Q: The target is the ribonuclease P protein component from Gammaproteobacteria: MIKISQKFIKSSRIQRAEDFRKTFQQGEKQKRGGLVVYVKPNDLGFARVGLVISKKIVPNAINRNRLKRLIRESFRLNQQRLPDVDIIVVVTRRSLYNNQVFLCDLDKQWSSLAISYNRA

The starting nanobody, numbered sequentially along its chain, is: EVQLVESGGGVVQPGRSLRLSCAASGFTLRFYSMHWVRQAPGKGLEWIGNIGAAGSTNYNPSLKSLVTISRDDSTNTLYLQMNSLRAEDTAIYYCARIKYGRPDPAYWGKGTLVTVSS

Co-folded model of the target and the binder:
């Protein structure tokens, strides 16, 4: 078996506005608790993540930054089991201030994506 | 238990066309970058091309006019169409699932032999 050298070091974040827009407009929408995700296949060979956390839903900047860190770390730990998709995570509500519930909802979402696209 | 099984190889005359198949099981191939690679006798591996999850294809520039990669999502099968075959196209042809980034196992089939001979 040949070891494939990873010559392309790319950001795990969706950075270009065009890619963000396409994922919102063309992606499959999934909802779980206070989270909505939009999912679209990409041609990069790995999963990427984008975040939407509005001031209207989470007014406190400290809490917005905490949620960003939680989502990014959770994504980082799960990225390799995900298919080659761009994922936008939209924080929409509610139980956002319970870290345990939030992380559980994130983990369920990653598992759902991994299962949906890796069926036998 | 990811599996890839190539087929469609055999002996073919120069100038003819051949389509190879790669049947995938244990995953939905359309959501991954899928590659074709070949190895001619006594030589190293040569990358032929890929099809990404969003459907874009890329080809080795030296082979671009001669090959086409496609897939059929309903049968979970990857294809390689090769045209105008020459003796130097004699090789074992492999399909592979490759993910970039942090180390991840590459999955390979056993290969199918194509011999271009008069």
């Amino acid at each position: 078996m040949i070891k494939i050298s990873q010559k392309f070091i790319k950001s795990s974040r969706i950075q270009r506005a065009e890619d963000f827009r396409k994922t919102f407009q063309q992606g499959e929408k999934q909802k779980r608790g206070g989270l909505v995700v939009y999912v679209k296949p990409n041609d990069l060979g790995f999963a990427r993540v984008g975040l939407v956390i509005s001031k209207k839903i989470v007014p406190n900047a400290i809490n917005r930054n905490r949620l960003k860190r939680l989502i990014r770390e959770s994504f980082r730990l799960n990225q390799q089991r995900l298919p080659d998709v761009d994922i936008i995570v939209v924080v929409t509500r509610r139980s956002l201030y319970n870290n345990q519930v939030f992380l559980c909802d994130l983990d369920k979402q990653w598992s759902s994506l991994a299962i949906s696209y890796n069926r036998a | 238990e990811v599996q890839l099984v190539e087929s469609g190889g055999g002996v073919v005359q120069p100038g003819r066309s051949l389509r190879l198949s790669c049947a995938a099981s244990g995953f939905t191939l359309r959501f991954y970058s899928m590659h074709w690679v070949r190895q001619a006798p006594g030589k190293g591996l040569e990358w032929i091309g890929n099809i990404g999850a969003a459907g874009s294809t890329n080809y080795n520039p030296s082979l671009k006019s001669l090959v086409t990669i496609s897939r059929d999502d309903s049968t979970n099968t990857l294809y390689l169409q090769m045209n105008s075959l020459r003796a130097e196209d004699t090789a074992i042809y492999y399909c592979a699932r490759i993910k970039y980034g942090r180390p991840d196992p590459a999955y390979w089939g056993k290969g199918t032999l194509v011999t271009v001979s008069s």

Every structure and binding outcome here is predicted, not measured.

How does S33→N + G52→H in the binder compare with this parent sequence?

A: It probably binds far less well, and has no reliable pose. In the parent, the S33 backbone hydrogen-bonds to target D84, and G52 grazes target N42 and D43. Larger side chains may crowd this spot, though neither replacement can be singled out.

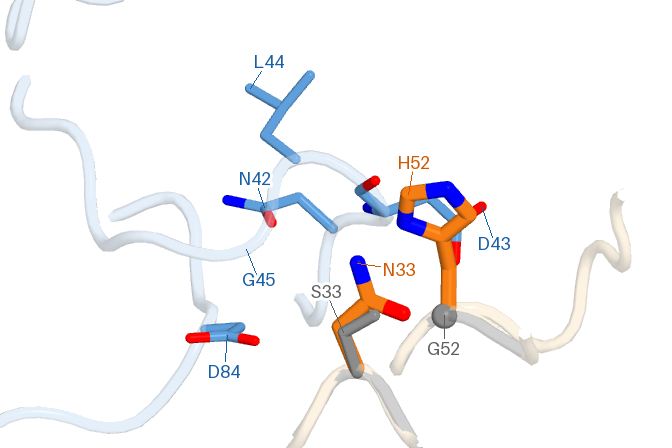
S33→N + G52→H overlaid on the parent's pose, with old side chains gray, new ones orange, and target residues including N42, D43 and D84 blue. Here and below, any dashes link polar atoms that lie close in one sampled model; only those that persist from model to model count as bonds in the text.

Q: Is the A54→L + A106→S design worse at binding than the parent sequence?

A: Yes, it is predicted to be far worse, with no convincing placement. Binder A54, in CDR2, rests against target N42, and its backbone hydrogen-bonds to N42 and D43. Binder A106 has no stable contact, making the bulky leucine the likelier cause.

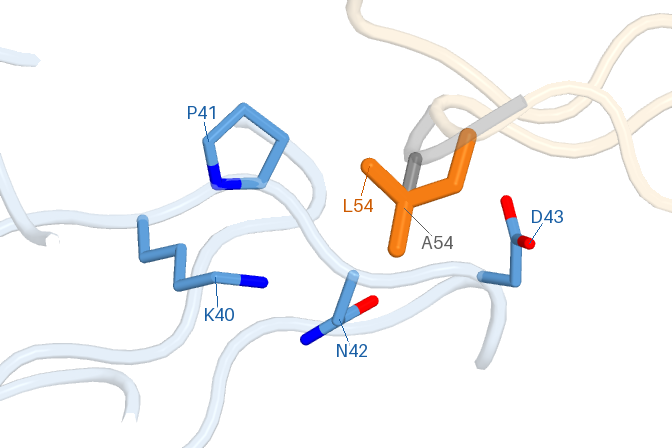
A54→L beside target P41, N42 and D43.

Q: Rate A53→T + R102→Y as positive, negative or null for affinity.

A: Strongly negative, most likely, and the pose becomes uncertain. The binder's A53 backbone bonds to target N42 and D43, whereas R102, in CDR3, only brushes target Q80. Threonine branches close to the backbone and may disturb those bonds.

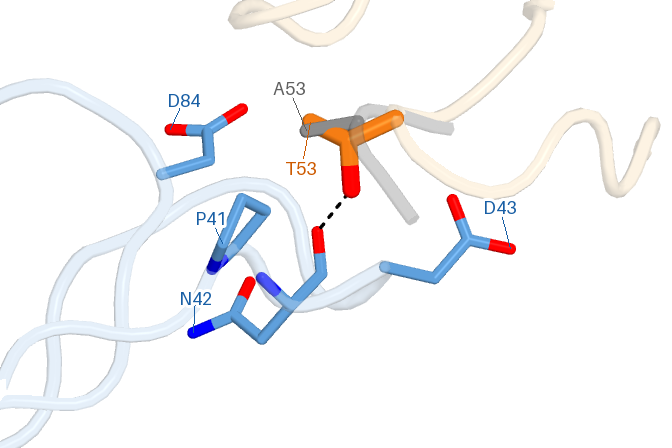
A53→T with target N42, D43 and D84.

Q: Evaluate A53→I alone against the parent sequence.

A: It probably underperforms by a wide margin. No dependable pose remains in place of alanine's backbone pairing with target N42. This single replacement suggests that the position has little room for a branched side chain.

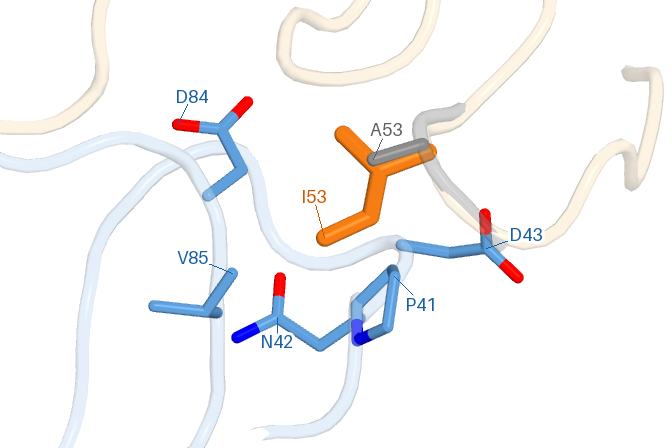
A53→I overlaid on the parent's pose, near target N42, D43 and D84.

Q: Does A54→N weaken binding?

A: Yes, severely, according to the prediction, which cannot place the binder with confidence. Polar asparagine fares like the earlier design with leucine, so the fit against target N42 and D43 seems to depend on small size more than polarity.

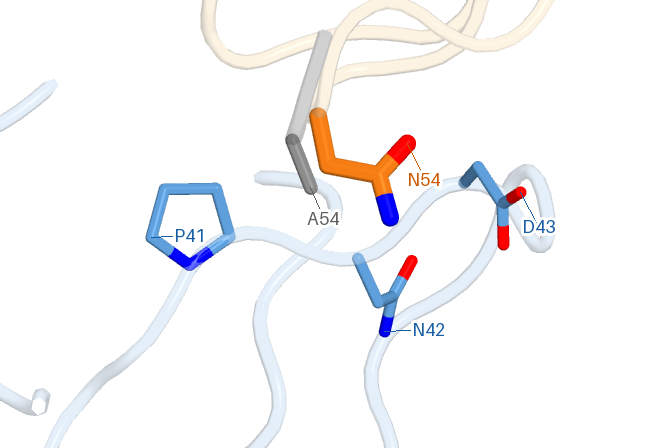
A54→N next to target P41, N42 and D43.

Q: How would you rate Y32→R + A54→G?

A: Negative, most likely, with no settled pose. Binder Y32, in CDR1, lies against target P83 and N118 and hydrogen-bonds to the latter. Arginine gives up that aromatic ring, while glycine removes a methyl group beside target N42 and may loosen CDR2. Either could contribute.

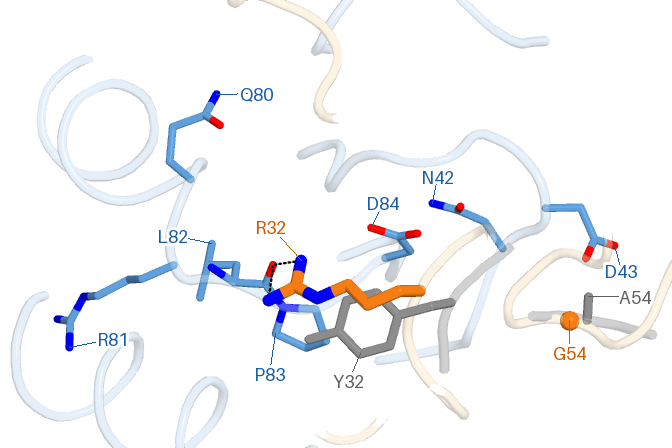
Y32→R + A54→G with target N42, D43 and P83.

Q: How does R102→A affect the binder?

A: It probably matches the parent sequence. Alanine skims target Q80 much as arginine does, suggesting that the long, charged side chain adds little.

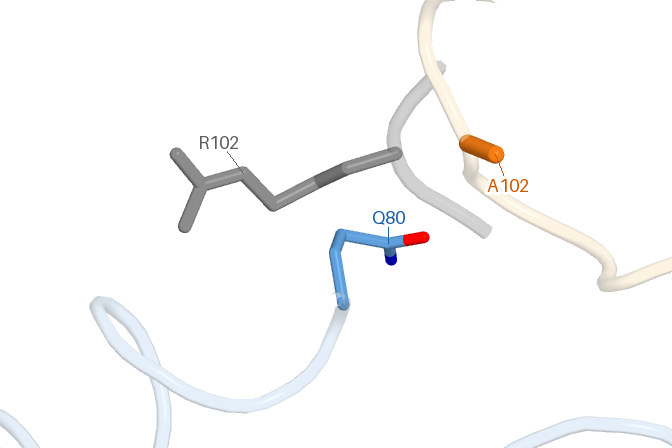
R102→A near target Q80, with the parent overlaid on the new pose.

Q: Is R102→W worse than the parent sequence?

A: No, it is predicted to be equivalent. Tryptophan leans on target Q79 and Q80, and its backbone hydrogen-bonds to target Q6, but the added contacts bring no evident benefit. The starting design remains the parent.

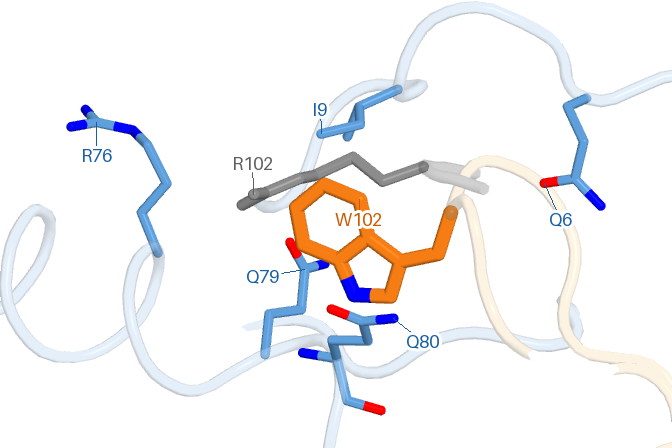
R102→W among target Q6, Q79 and Q80.

Q: Rate Y100→M + G101→N for affinity.

A: Positive, most likely, and this becomes the parent sequence. Methionine keeps tyrosine's backbone hydrogen bond and packing with target G45, while exchanging contact with target Q6 for L44. Asparagine reaches target F46, where glycine only grazed Q80. CDR3 may fit this target loop better, but the credit cannot be divided.

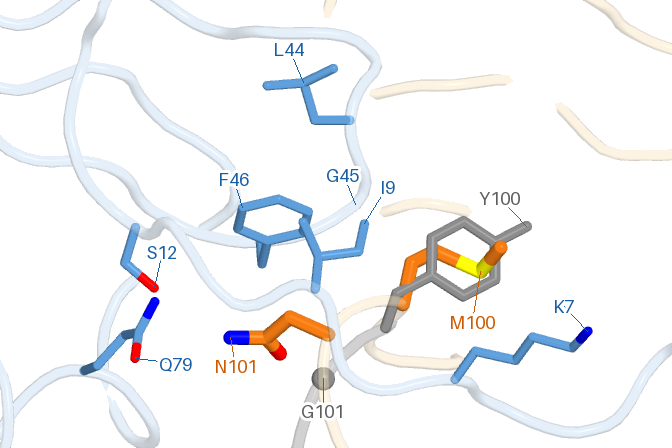
Y100→M + G101→N with target L44, G45 and F46.

Q: Evaluate P105→N against that new parent.

A: It probably outperforms it, and is carried forward. Neither proline nor asparagine contacts the target consistently, although binder Y32 picks up packing against target N118. Removing proline's backbone constraint may let CDR3 settle differently; direct contacts do not explain the gain.

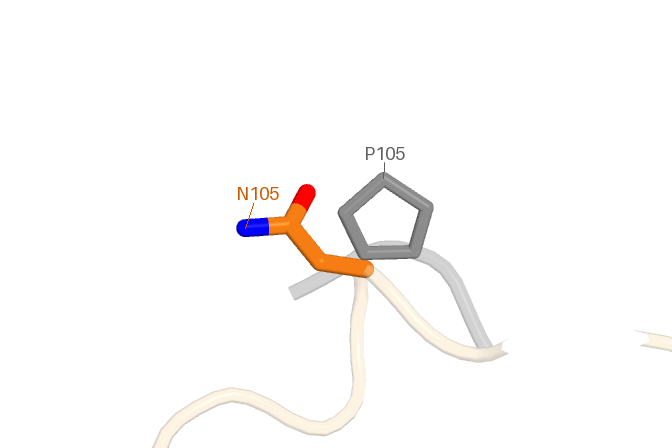
P105→N, with no target residue close enough to draw.

Q: Is F31→I + N101→L a weaker binder?

A: Yes, it is expected to be much weaker. Isoleucine keeps the backbone bond to target D84 and contact with Y117, but shifts from target P41 to P83. Leucine touches target I9 and F46, yet cannot make the hydrogen bond to Q79 that binder N101 has in the current parent. Binder Y32 also loses its packing against target N118. Either replacement could be responsible.

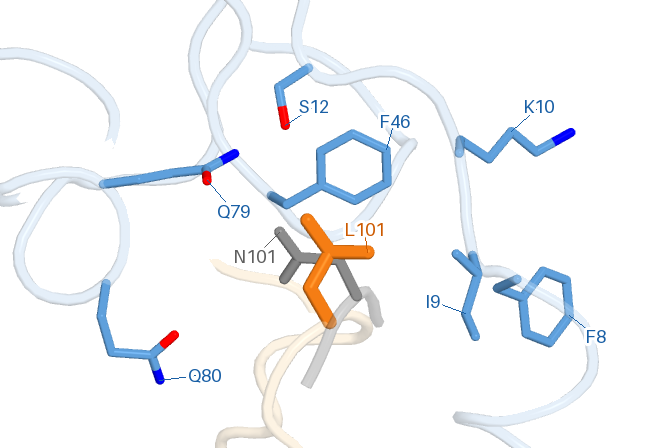
N101→L near target I9, F46 and Q79.

Q: Is G55→E + S56→K positive, negative or null?

A: Null, most likely, so it is not kept. Both positions retain their backbone bonds to target D43. Lysine still lies against that aspartate but loses serine's additional hydrogen bond, suggesting that the backbone matters most at this end of CDR2.

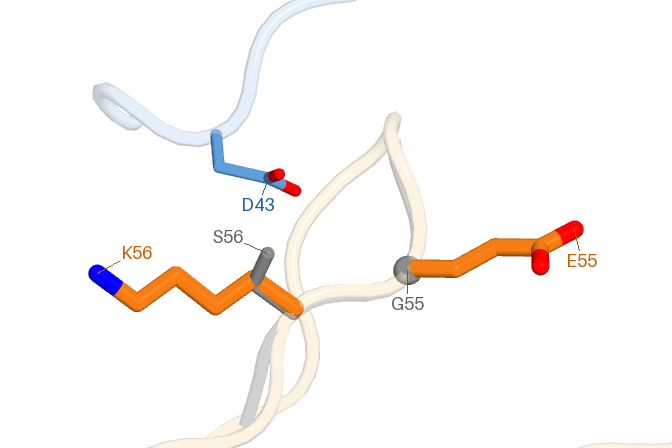
G55→E + S56→K beside target D43.

Q: How does F31→D + I98→M compare with the parent sequence?

A: It probably falls far short, and no trustworthy pose emerges. Binder F31 sits against target P41 and Y117, while I98 now only skims target I4 and G45. Putting a small charged group against those proline and tyrosine rings is the more plausible problem, though it is not isolated.

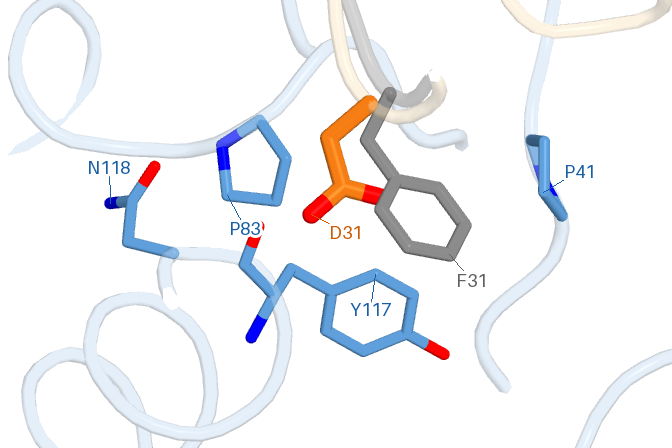
F31→D overlaid on the parent's pose, near target P41, P83 and Y117.

Q: Does R102→Q make binding worse?

A: No, predicted binding is about the same, and the parent stays. Glutamine rests on target Q80 as arginine now does. Binder Y32 loses its packing against target N118 here too, so that contact alone seems not to be decisive.

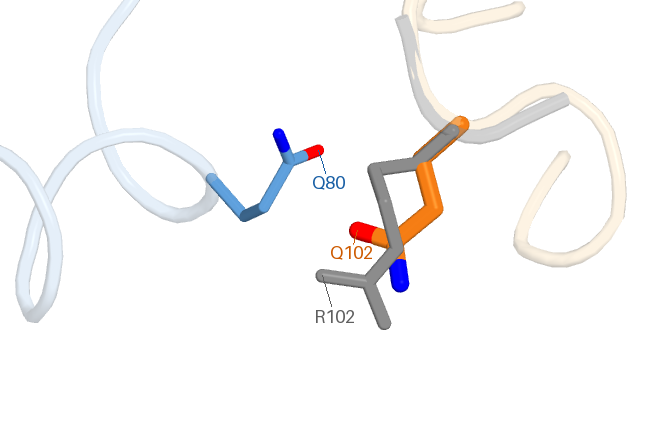
R102→Q next to target Q80.

Q: Rate N101→V for affinity.

A: Strongly negative, most likely. Valine keeps contact with target F46 but loses the hydrogen bond to Q79, and the packing of binder Y32 on target N118 again disappears. Together with the leucine design, this suggests that position 101 needs a polar partner for the target's glutamine.

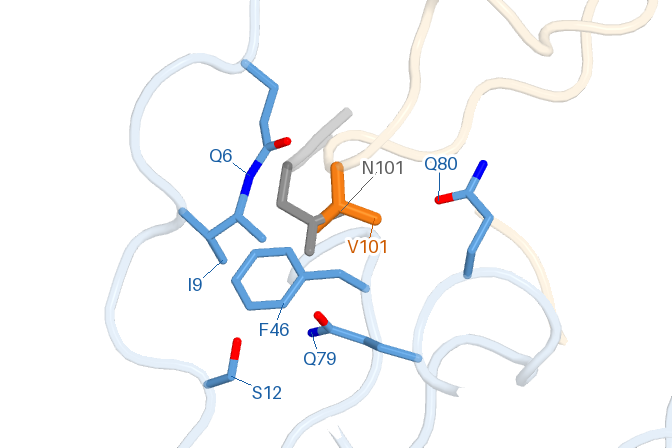
N101→V with target F46, Q79 and Q80.

Q: Evaluate Y32→G + R102→Y.

A: It probably underperforms the parent sequence. Glycine gives up the packing on target P83 and N118 and the hydrogen bond to N118, and hardly reaches D84. Binder T28 gains bonds to the backbone of target S116 and Y117, apparently without compensating. Position 102 still meets target Q80, so the missing ring at 32 is the likelier cause.

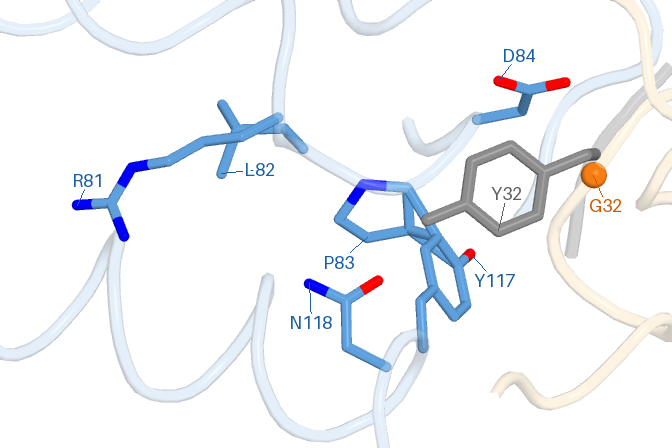
Y32→G near target P83, D84 and N118.

Q: Is K99→T worse than the parent sequence?

A: Yes, it is predicted to be worse. Lysine forms a salt bridge with target D84 and a hydrogen bond to the backbone of target L82. Short, uncharged threonine makes neither and merely brushes target G45 and F46, which plausibly explains the decline.

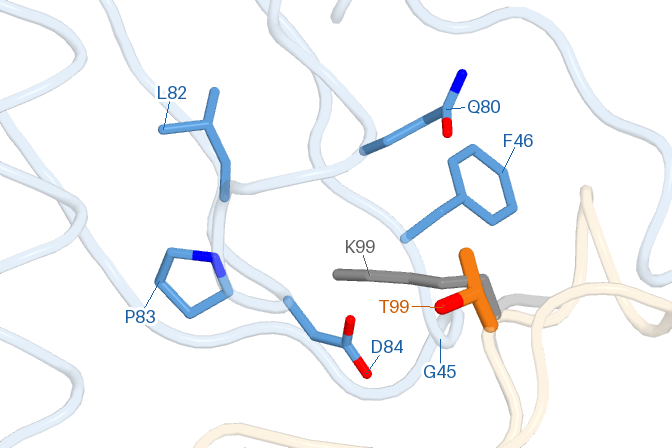
K99→T with target G45, F46, L82 and D84.

Q: How would you rate T28→N + F31→W?

A: Positive, most likely, and both are carried forward. In the parent, T28 hydrogen-bonds to the backbone of target R119 and A120. Asparagine keeps the R119 bond and nestles against target N118, R119 and A120. Tryptophan preserves phenylalanine's contacts with target P41, Y117 and D84 while offering a broader ring. Either may improve the fit.

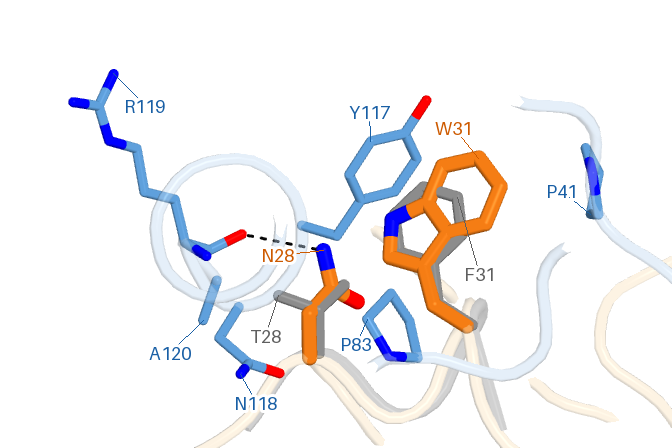
T28→N + F31→W with target P41 and Y117 through A120.

Q: Does W31→K + K99→L bind less well than that parent?

A: Yes, far less well in the prediction, with no credible pose. It removes both the aromatic ring facing target P41 and Y117 and the positive charge paired with target D84. Both losses probably matter, though their shares are unknown.

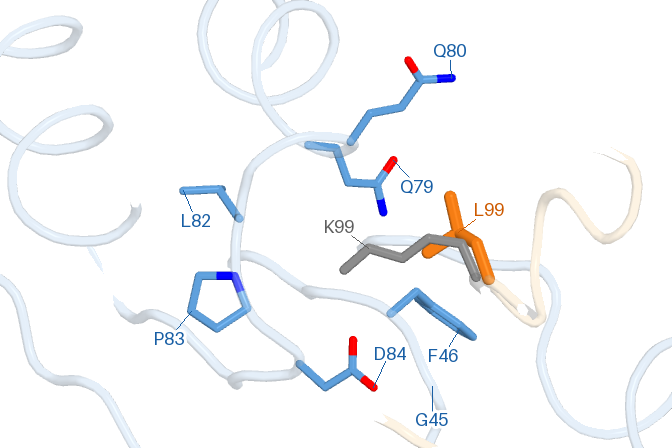
K99→L near target Q80, L82 and D84.

Q: Which design ranks best overall?

A: The one carrying T28→N + F31→W + Y100→M + G101→N + P105→N. It has a confidently modelled interface and is predicted to bind far better than the start: EVQLVESGGGVVQPGRSLRLSCAASGFNLRWYSMHWVRQAPGKGLEWIGNIGAAGSTNYNPSLKSLVTISRDDSTNTLYLQMNSLRAEDTAIYYCARIKMNRPDNAYWGKGTLVTVSS

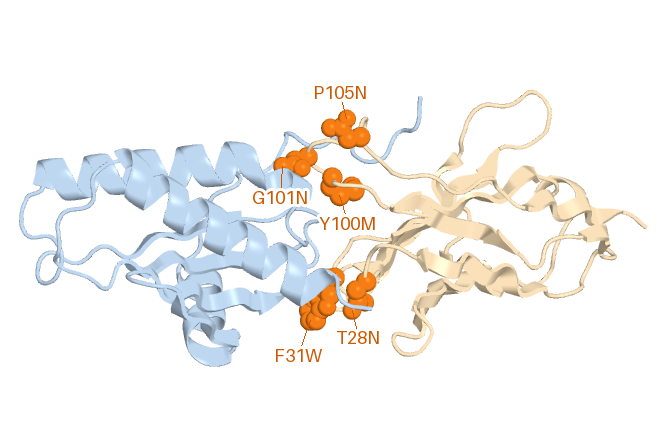
The final complex, with the target pale blue, the binder pale orange, and side chains that differ from the start as orange spheres.

Q: What does this target want from a binder?

A: In CDR1, the predictions favor aromatic residues at 31, against target P41 and Y117, and at 32, against target P83 and N118. Binder N28, beside the target's C-terminus, is favored together with W31. In CDR2, they favor alanines at 53 and 54, whose backbones bond to target N42 and D43.

In CDR3, they favor lysine at 99 for target D84, and M100 with N101, which pair with the backbone of target G45 and hydrogen-bond to target Q79 and Q80, respectively. Asparagine is preferred to proline at 105, perhaps indirectly. Framework residues V37, L45 and W108 touch target I2, but their preferences are untested.

Binder positions 55, 56 and 102 tolerate some variety without gain. The predictions argue against larger side chains at 53 or 54, hydrophobic ones at 101, and losing either the CDR1 rings or the charge at 99.